Stepwise redesign of a nanobody against an AbiEi family antitoxin domain protein

The binder covers a mostly greasy patch on the target, built from a short strand, one end of a helix and the chain's C-terminal tail, with a few exposed arginines around it. The target is a type IV toxin-antitoxin system AbiEi family antitoxin domain-containing protein from Micrococcaceae, and the binder is a nanobody. All structures here were modelled, and every statement about binding is a prediction drawn from those models, not a laboratory measurement.

Target sequence: MKVDTALALVDHRWPRQVVASTSDLAAAGLDSRVLTAAVQSGAVFRLRRGAYVRSSYWNTLTPCTAM

Starting nanobody sequence: QVQLQESGGGLVQAGGSLRLSCAASGSTSSISFTGWYRQAPGKEREFVAGILSGGITDYADSVKGRFTISRDNAKNTVYLQMNSLKPEDTAVYYCAVIDRRLPRPPTPEAGAMNYWGQGTQVTVSS

Predicted complex (target, then binder):
């Protein structure tokens, strides 16, 4: 899959969840091929097995406190 | 360097409750995610619950509705409240963190956590 196509799908279809499960993403039309391309390009961050966030969100996180 | 210390484990009867604590010290200013993981004998370490520095939480399906992760910013401590405990919850529980400034290894296991605690044993008897 072309990276530009995967990024456009992520931008248009990311579900309402900030932390989205694999099933949340699949229901939104973001399948494993899209997610693989998006993670490899750095547009999506894989938080743990089965859970993802947009890198645009992840990169804005600053600790409000020391934890 | 971040040091993590878990506490609060123990032996409890099924249906009971425990609260685990994960106290962090050291260079904690860039911690963006704190997670609880568990490992039963002969099994792989599995995700339990996590909290992003912005306060958003994430739970494994097996613990939703029974476990609650929370954070006390003044104490640099993350808690895992475990209610309605089942024998299947028996495991060593670990806390782990992602430091946003550190490079991550390319492993999918445990979300490529940068620092781990020593673990605390939770045993749920029937």
């Amino acid at each position: 899959m072309k990276v530009d196509t995967a990024l456009a799908l992520v931008d248009h279809r990311w579900p309402r969840q900030v932390v989205a499960s694999t099933s949340d993403l699949a229901a939104a039309g973001l399948d494993s091929r899209v997610l693989t391309a998006a993670v490899q390009s750095g547009a999506v961050f894989r938080l743990r097995r089965g859970a993802y966030v947009r890198s645009s969100y992840w990169n804005t996180l600053t600790p409000c406190t020391a934890m | 360097q971040v040091q993590l210390q878990e506490s609060g484990g123990g032996l409890v009867q099924a249906g009971g409750s425990l609260r685990l604590s994960c106290a962090a010290s050291g260079s904690t200013s860039s911690i963006s995610f704190t997670g609880w993981y568990r490992q039963a004998p002969g099994k792989e370490r599995e995700f339990v619950a996590g909290i992003l520095s912005g306060g958003i939480t994430d739970y494994a399906d097996s613990v939703k509705g029974r476990f609650t992760i929370s954070r006390d910013n003044a104490k640099n401590t993350v808690y895992l409240q475990m209610n309605s405990l089942k024998p299947e919850d028996t495991a060593v529980y670990y806390c782990a963190v992602i430091d946003r400034r550190l490079p991550r290894p390319p492993t999918p296991e445990a979300g490529a956590m940068n620092y781990w605690g020593q673990g605390t044993q939770v045993t749920v008897s029937s």

Residues are numbered sequentially along each chain, not by an antibody scheme. On the target, the strand supplies Phe45, Arg46, Leu47 and Arg48, the helix supplies Trp58 and Asn59, and the tail runs from Leu61 to Met67. Val18 and Val19 lie at another edge. In the starting model, binder residues Ser32, Phe33, Leu52 and Ile98 gathered around target Trp58, while binder Asp58 formed a salt bridge with target Arg48. Each step below was compared with the current lead, meaning the best design up to that point.

The first step combined two swaps, D58V in CDR2 and P108S in CDR3. Asp58 had rested on target Val19 and paired with Arg48, and Pro108 had sat against target Arg46. The predicted call was worse, and the lead was unchanged. The model no longer settled on a reliable placement, so no new contacts could be read. Valine cannot replace the acid's charge, which may have contributed, but the pair does not separate the two effects.

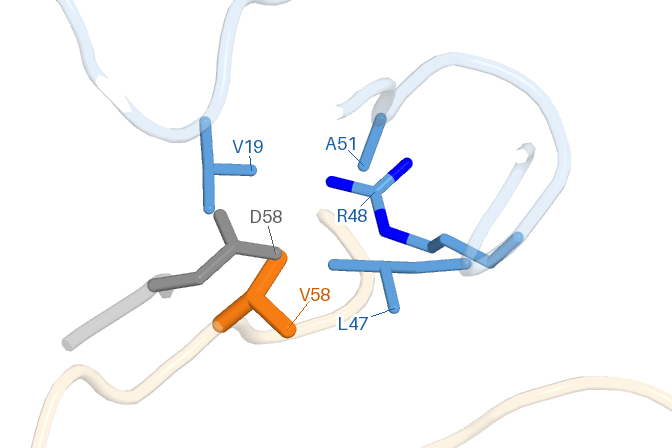
Close-up of D58V near target residues Val19, Leu47, Arg48 and Ala51, with the old side chain in gray, the new one in orange and the target in blue. Throughout, dashed lines are the polar contacts of just the one model drawn; some don't hold up in repeat predictions, and the text doesn't count them.

The next step was T28S in CDR1, where Thr28 had made no lasting contact with the target. The predicted binding change was none, and the lead stayed as it was. Ser28 only grazed the tail at Cys64, Thr65 and Met67. Nearby, binder Ile31 gained a backbone hydrogen bond with Cys64, while the side chain of binder Arg71 lost its bond to the backbone of Met67. The swap was small and conservative, consistent with the small effect.

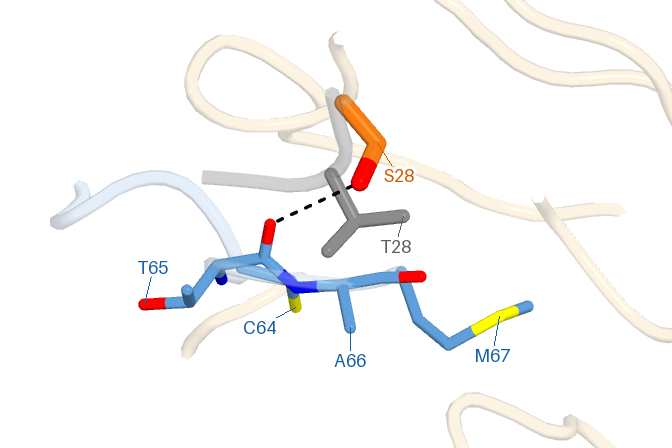
Close-up of T28S near target residues Cys64, Thr65, Ala66 and Met67.

I56L and D58V were then tried together in CDR2. Ile56 had packed against target Val18, beside the Asp58 contacts with Val19 and Arg48. Predicted affinity was decreased relative to the current lead, which was kept. Again the model offered no dependable placement. Leucine is still hydrophobic, so loss of the negative charge at 58 is the likelier cause, though this pair cannot prove it.

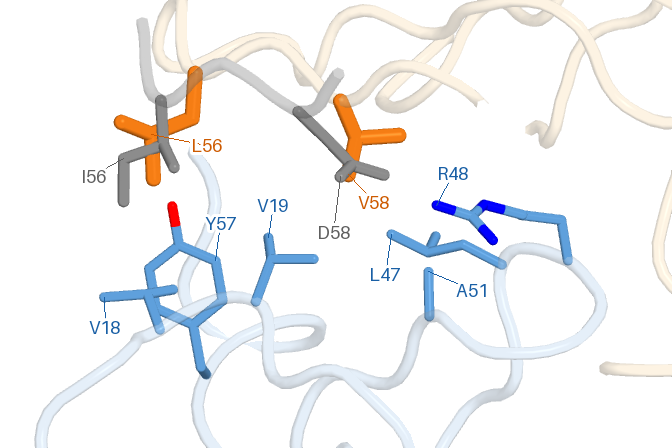
Close-up of D58V and I56L near target residues Val18, Val19, Leu47, Arg48, Ala51 and Tyr57.

R100A in CDR3 followed. Arg100 had lain against target Trp58 and Asn59, and its side chain had hydrogen-bonded to the backbone of Asn59 and Leu61. The predicted call was better, and the swap was carried forward. The binder shifted, Ala100 came to rest on target Thr62, and the side chain of binder Ser53 bonded to the backbone of Leu61. Contacts from binder Ala24 and Arg71 to Met67 disappeared. The contact list alone does not explain the gain; a smaller side chain may simply have left room for the shift.

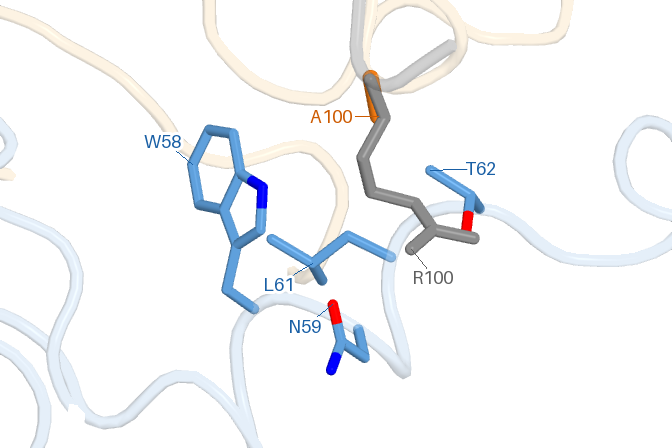
Close-up of R100A near target residues Trp58, Asn59, Leu61 and Thr62.

On this new lead, D58T was tried alone. Asp58 still touched target Val19 and held its salt bridge with Arg48. The predicted binding change was a large decrease, and the swap was dropped. No trustworthy placement remained to examine. Threonine is polar but uncharged, so the result suggests that polarity alone does not substitute for the acid beside Arg48.

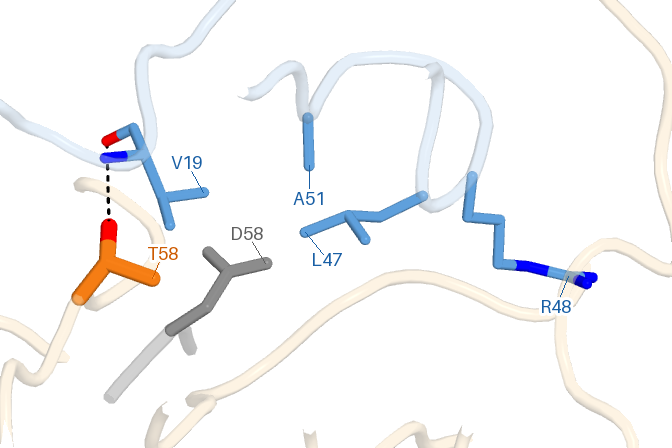
Close-up of D58T near target residues Val19, Leu47, Arg48 and Ala51.

S29K came next, in CDR1, where Ser29 had only brushed target Thr65. Predicted affinity was matched to the current lead, which did not change. Lys29 made an equally light contact, now with Pro63, and Ser53 lost its hydrogen bond to the backbone of Leu61. Since neither side chain at 29 was firmly engaged, a small effect seems reasonable.

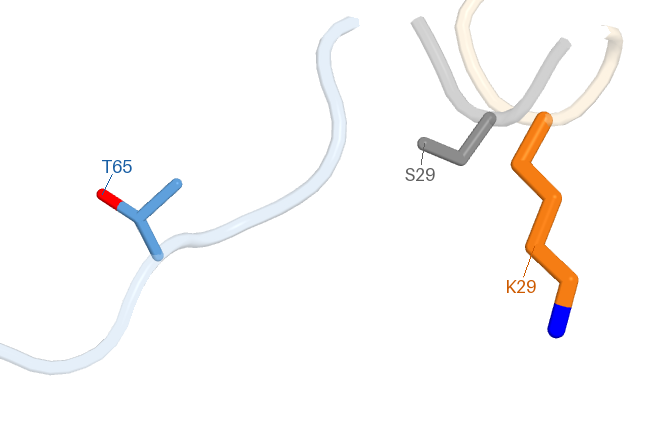
Close-up of S29K near target residue Thr65.

The following step paired F33L in CDR1 with G54A in CDR2. Phe33 had packed on target Leu47 and Trp58, while Gly54 had made light contact with Tyr57 and Leu61. The predicted call was far worse, and neither swap was kept. The modelled complex lost its defined arrangement. Leucine lacks the aromatic ring of phenylalanine, but the paired change leaves the share of each swap open.

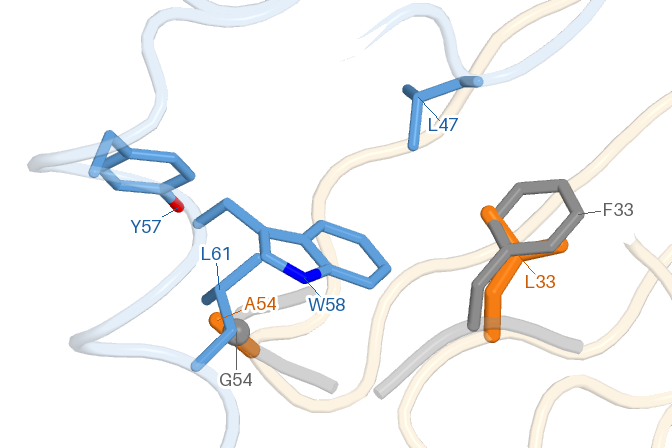
Close-up of F33L and G54A near target residues Leu47, Tyr57, Trp58 and Leu61.

F33L was then tested without a partner, against the same Phe33 contacts with Leu47 and Trp58. The predicted binding change was a decrease, and Phe33 was retained. The pose moved, and Leu33 only skimmed Trp58. Binder Ser32 lost Leu61, Leu52 lost Leu47, and Ser53 lost its bond to the backbone of Leu61. The likely reason is that the smaller leucine filled less of the space between Leu47 and Trp58.

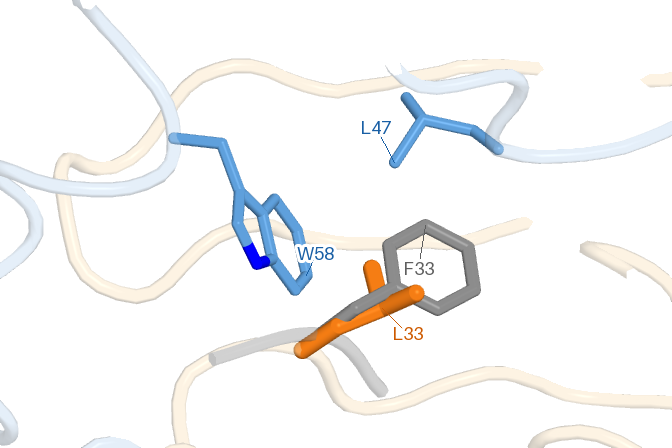
Close-up of F33L near target residues Leu47 and Trp58.

S32L in CDR1 and G54S in CDR2 were introduced together. Ser32 had rested on target Trp58 and Leu61, and Gly54 had lightly touched Tyr57 and Leu61. Predicted affinity was greatly increased relative to the current lead, and both swaps were carried forward. Leu32 covered Trp58, Leu61 and Pro63, while Ser54 hydrogen-bonded to Tyr57. Ile31 formed a backbone hydrogen bond with Cys64, and the Ser53 side chain now bonded to the backbone of Thr62. Added hydrophobic surface at 32 and a polar group at 54 both suit their new neighbors, but their contributions were not separated.

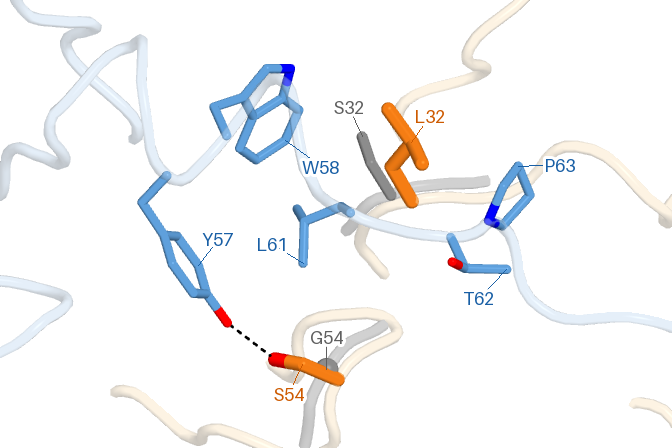
Close-up of S32L and G54S near target residues Tyr57, Trp58, Leu61, Thr62 and Pro63.

F33M and P108G were tried next. In this lead Phe33 packed on target Leu47, and Pro108 on Arg46. The predicted call was no difference, and the lead stood. Met33 kept the contact with Leu47, while Gly108, lacking a side chain, barely reached Arg46. Methionine is long and hydrophobic, which may be why it held Leu47 where leucine had not.

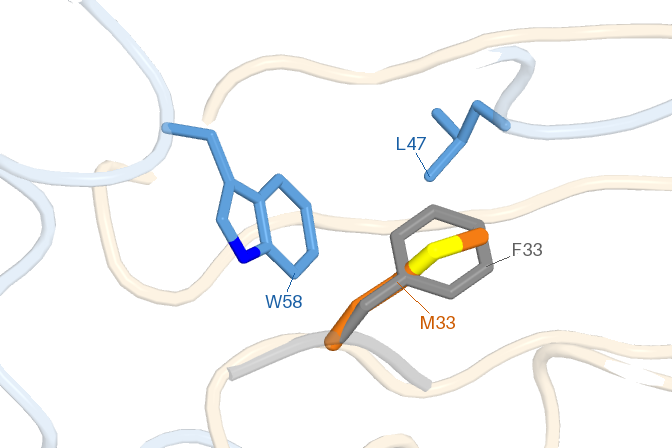
Close-up of F33M near target residues Leu47 and Trp58.

F33R put a charged residue at the same site, again replacing the Phe33 contact with Leu47. The predicted binding change was a decrease, and the swap was set aside. Arg33 still packed on Leu47 but lay close to target Arg48, another positive charge. Leu52 lost Trp58 and Ile98 lost Phe45, despite new contacts at the tail from Thr28 and Ser53. Repulsion between the like charges is a plausible reason.

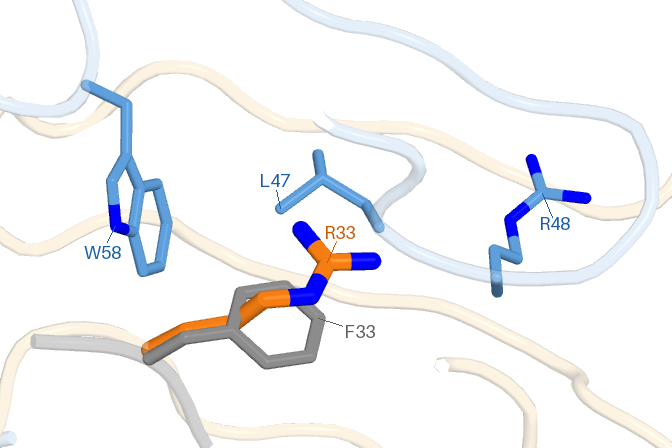
Close-up of F33R near target residues Leu47, Arg48 and Trp58.

S29Y and I31A were combined in CDR1. Ser29 had grazed Pro63, Cys64 and Thr65, and Ile31 had held its backbone hydrogen bond with Cys64. Predicted affinity was matched to the current lead, which remained in place. Tyr29 packed on Ala66 and formed a backbone hydrogen bond with it, while Ala31 preserved the bond with Cys64. That bond does not depend on the side chain at 31, which may help explain why the pair was tolerated.

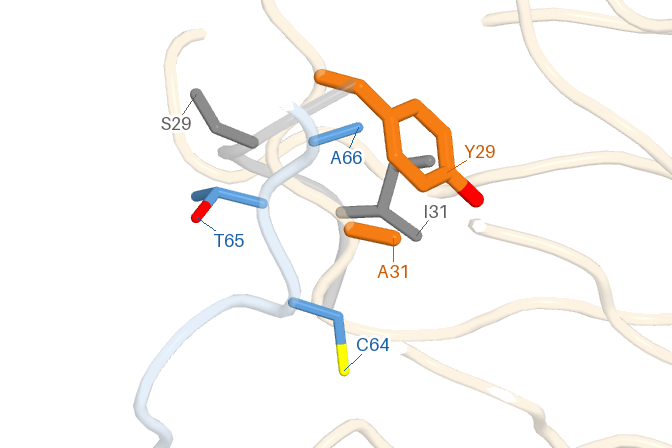
Close-up of S29Y and I31A near target residues Cys64, Thr65 and Ala66.

L52R in CDR2 and P108D in CDR3 formed the next pair. Leu52 had packed on target Trp58, and Pro108 on Arg46. The predicted call was far worse, and both were rejected. No convincing placement emerged. Arginine brings charge into a hydrophobic contact, a possible cause, though P108D may also have mattered.

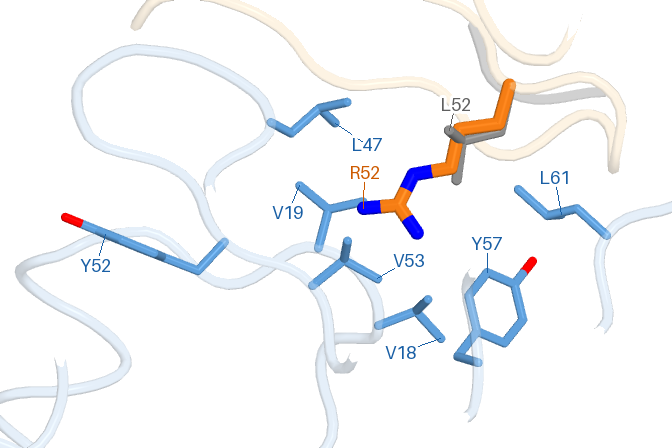
Close-up of L52R, laid onto the earlier design's pose, near target residues Val18, Val19, Leu47, Tyr52, Val53, Tyr57 and Leu61.

L32I tested the shape of the side chain at 32, where Leu32 covered Trp58, Leu61 and Pro63. The predicted binding change was a decrease, so Leu32 stayed. Ile32 touched the same three target residues, and Leu52 even gained Leu61, while binder Asn76 lost Ala66. These contacts do not clearly account for the loss; the different branching of isoleucine may fit less well.

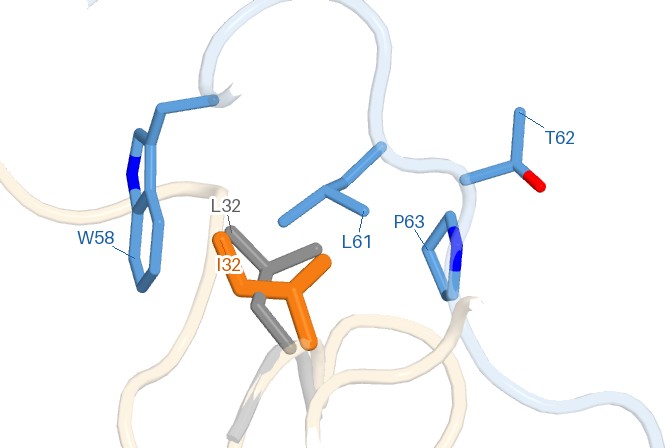
Close-up of L32I near target residues Trp58, Leu61, Thr62 and Pro63.

Y59T in CDR2 and I98R in CDR3 were then made together. Tyr59 had lightly touched target Arg48, and Ile98 had packed on Phe45 and Trp58. Predicted affinity was greatly decreased relative to the current lead, which was kept. Thr59 and Arg98 reached the same target residues as before, and Ser53 lost Pro63. A charged side chain is a poorer match than isoleucine for two aromatic rings, but the effects remain tied together.

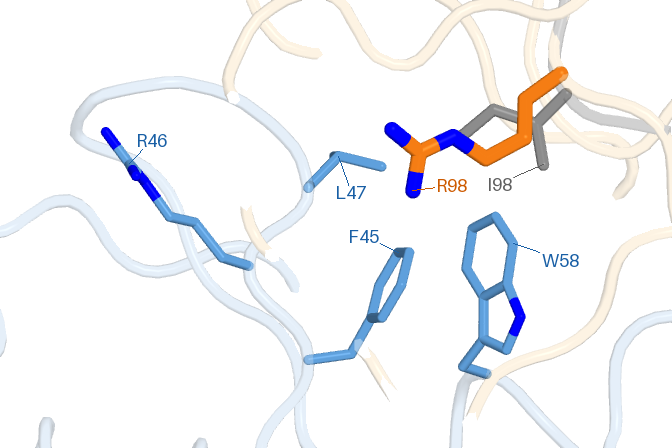
Close-up of I98R near target residues Phe45, Arg46, Leu47 and Trp58.

S53T and Y59R altered two CDR2 positions. The Ser53 side chain had bonded to the backbone of Thr62 and packed on Pro63, while Tyr59 had brushed Arg48. The predicted call was worse, and the lead was retained. Thr53 kept the bond to Thr62 and added one from its own backbone to Thr65, but Ile31 lost its bond with Cys64. Arg59 still only brushed Arg48, where its matching charge would be unhelpful; which swap did more is unknown.

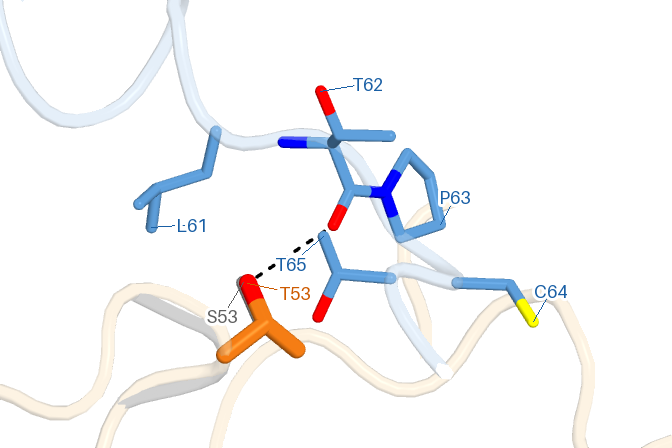
Close-up of S53T near target residues Leu61, Thr62, Pro63, Cys64 and Thr65.

I98L was a single, conservative swap of the Ile98 that packed on Phe45 and Trp58. The predicted binding change was a decrease, and isoleucine was kept. Leu98 packed on the same two residues, so the listed contacts do not explain the result. A subtle difference in side-chain shape is possible.

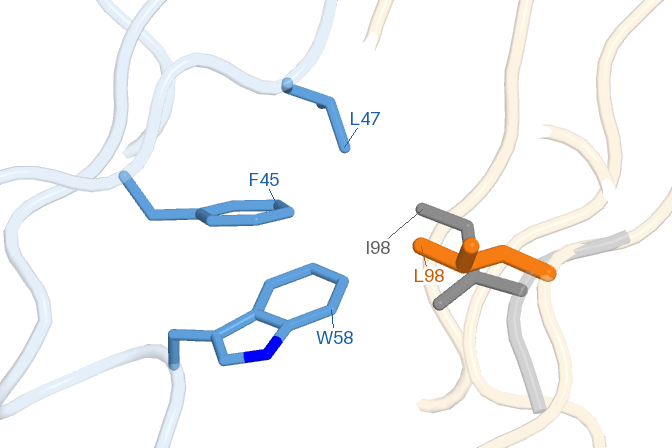
Close-up of I98L near target residues Phe45, Leu47 and Trp58.

S29Y returned, this time with L52K. Ser29 had made only light contacts along the tail, and Leu52 had packed on Trp58. Predicted affinity was greatly decreased relative to the current lead, and neither swap was adopted. The binder had no stable modelled position. Because S29Y had been tolerated beside I31A, the charged lysine at 52 is the likelier problem, though the pairing leaves doubt.

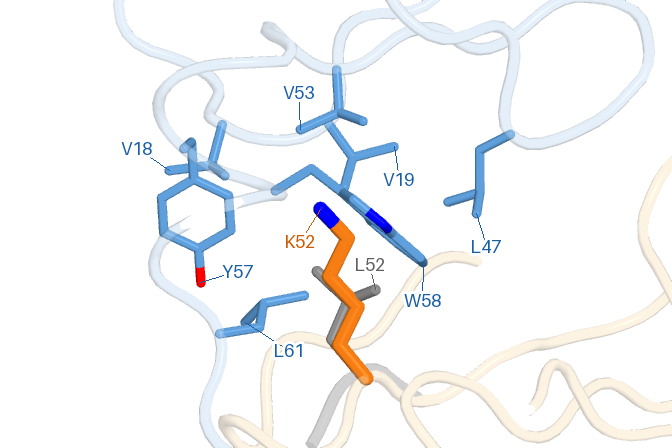
Close-up of L52K, laid onto the earlier design's pose, near target residues Val18, Val19, Leu47, Val53, Tyr57, Trp58 and Leu61.

P106R and P108T changed two CDR3 prolines. Pro106 had made no steady contact, and Pro108 had packed on Arg46. The predicted call was far better, and both swaps were carried forward. Arg106 packed on Phe45. Thr108 packed on Trp58 and hydrogen-bonded to the backbone of Leu47 through both its backbone and its side chain. Threonine offers a polar side chain that proline lacks, a likely part of the gain, but Arg106 arrived at the same time.

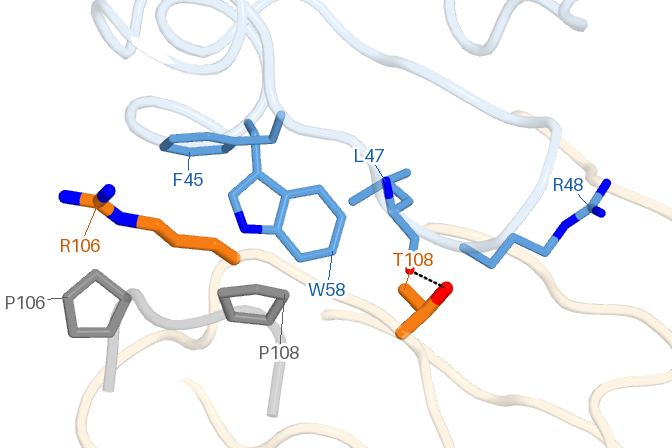
Close-up of P108T and P106R, with the old binder laid onto the new pose, near target residues Phe45, Leu47, Arg48 and Trp58.

That design was the overall best, predicted to be far better than the start. It carries R100A, S32L, G54S, P106R and P108T.

Final nanobody sequence: QVQLQESGGGLVQAGGSLRLSCAASGSTSSILFTGWYRQAPGKEREFVAGILSSGITDYADSVKGRFTISRDNAKNTVYLQMNSLKPEDTAVYYCAVIDARLPRPRTTEAGAMNYWGQGTQVTVSS

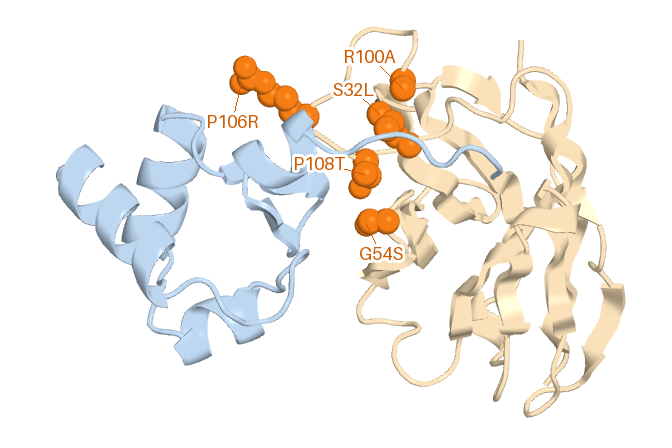
The whole final complex, with the target in pale blue, the binder in pale orange and the side chains that differ from the start as orange spheres.

The predictions favor a binder that matches each part of this surface separately. Beside target Arg48, position 58 needs an acid: threonine alone failed, and valine failed in both pairs. Around Trp58 and the tail, position 32 favors leucine over isoleucine, position 98 favors isoleucine over leucine, and position 52 appears to need a hydrophobic residue, although its arginine and lysine variants both came with other swaps. Position 33 should be large and hydrophobic. Phenylalanine served well and methionine was tolerated alongside P108G, whereas leucine and arginine each lowered the prediction.

Polar groups help where they can meet the target's backbone or Tyr57, as Ser53, Ser54 and Thr108 do in the final model. At position 100, alanine was preferred to arginine; in the final model, binder Arg104 instead bonds to the backbone of Trp58, Asn59 and Leu61. Positive charge is therefore not ruled out everywhere, and Arg106 sits well against Phe45 in the best design. It is best avoided at 33, and probably at 52 and 98. Position 29 was more forgiving, accepting lysine alone and tyrosine in one of two pairs. The benefits of S32L with G54S, and of P106R with P108T, are best treated as belonging to each pair until the swaps are tested singly.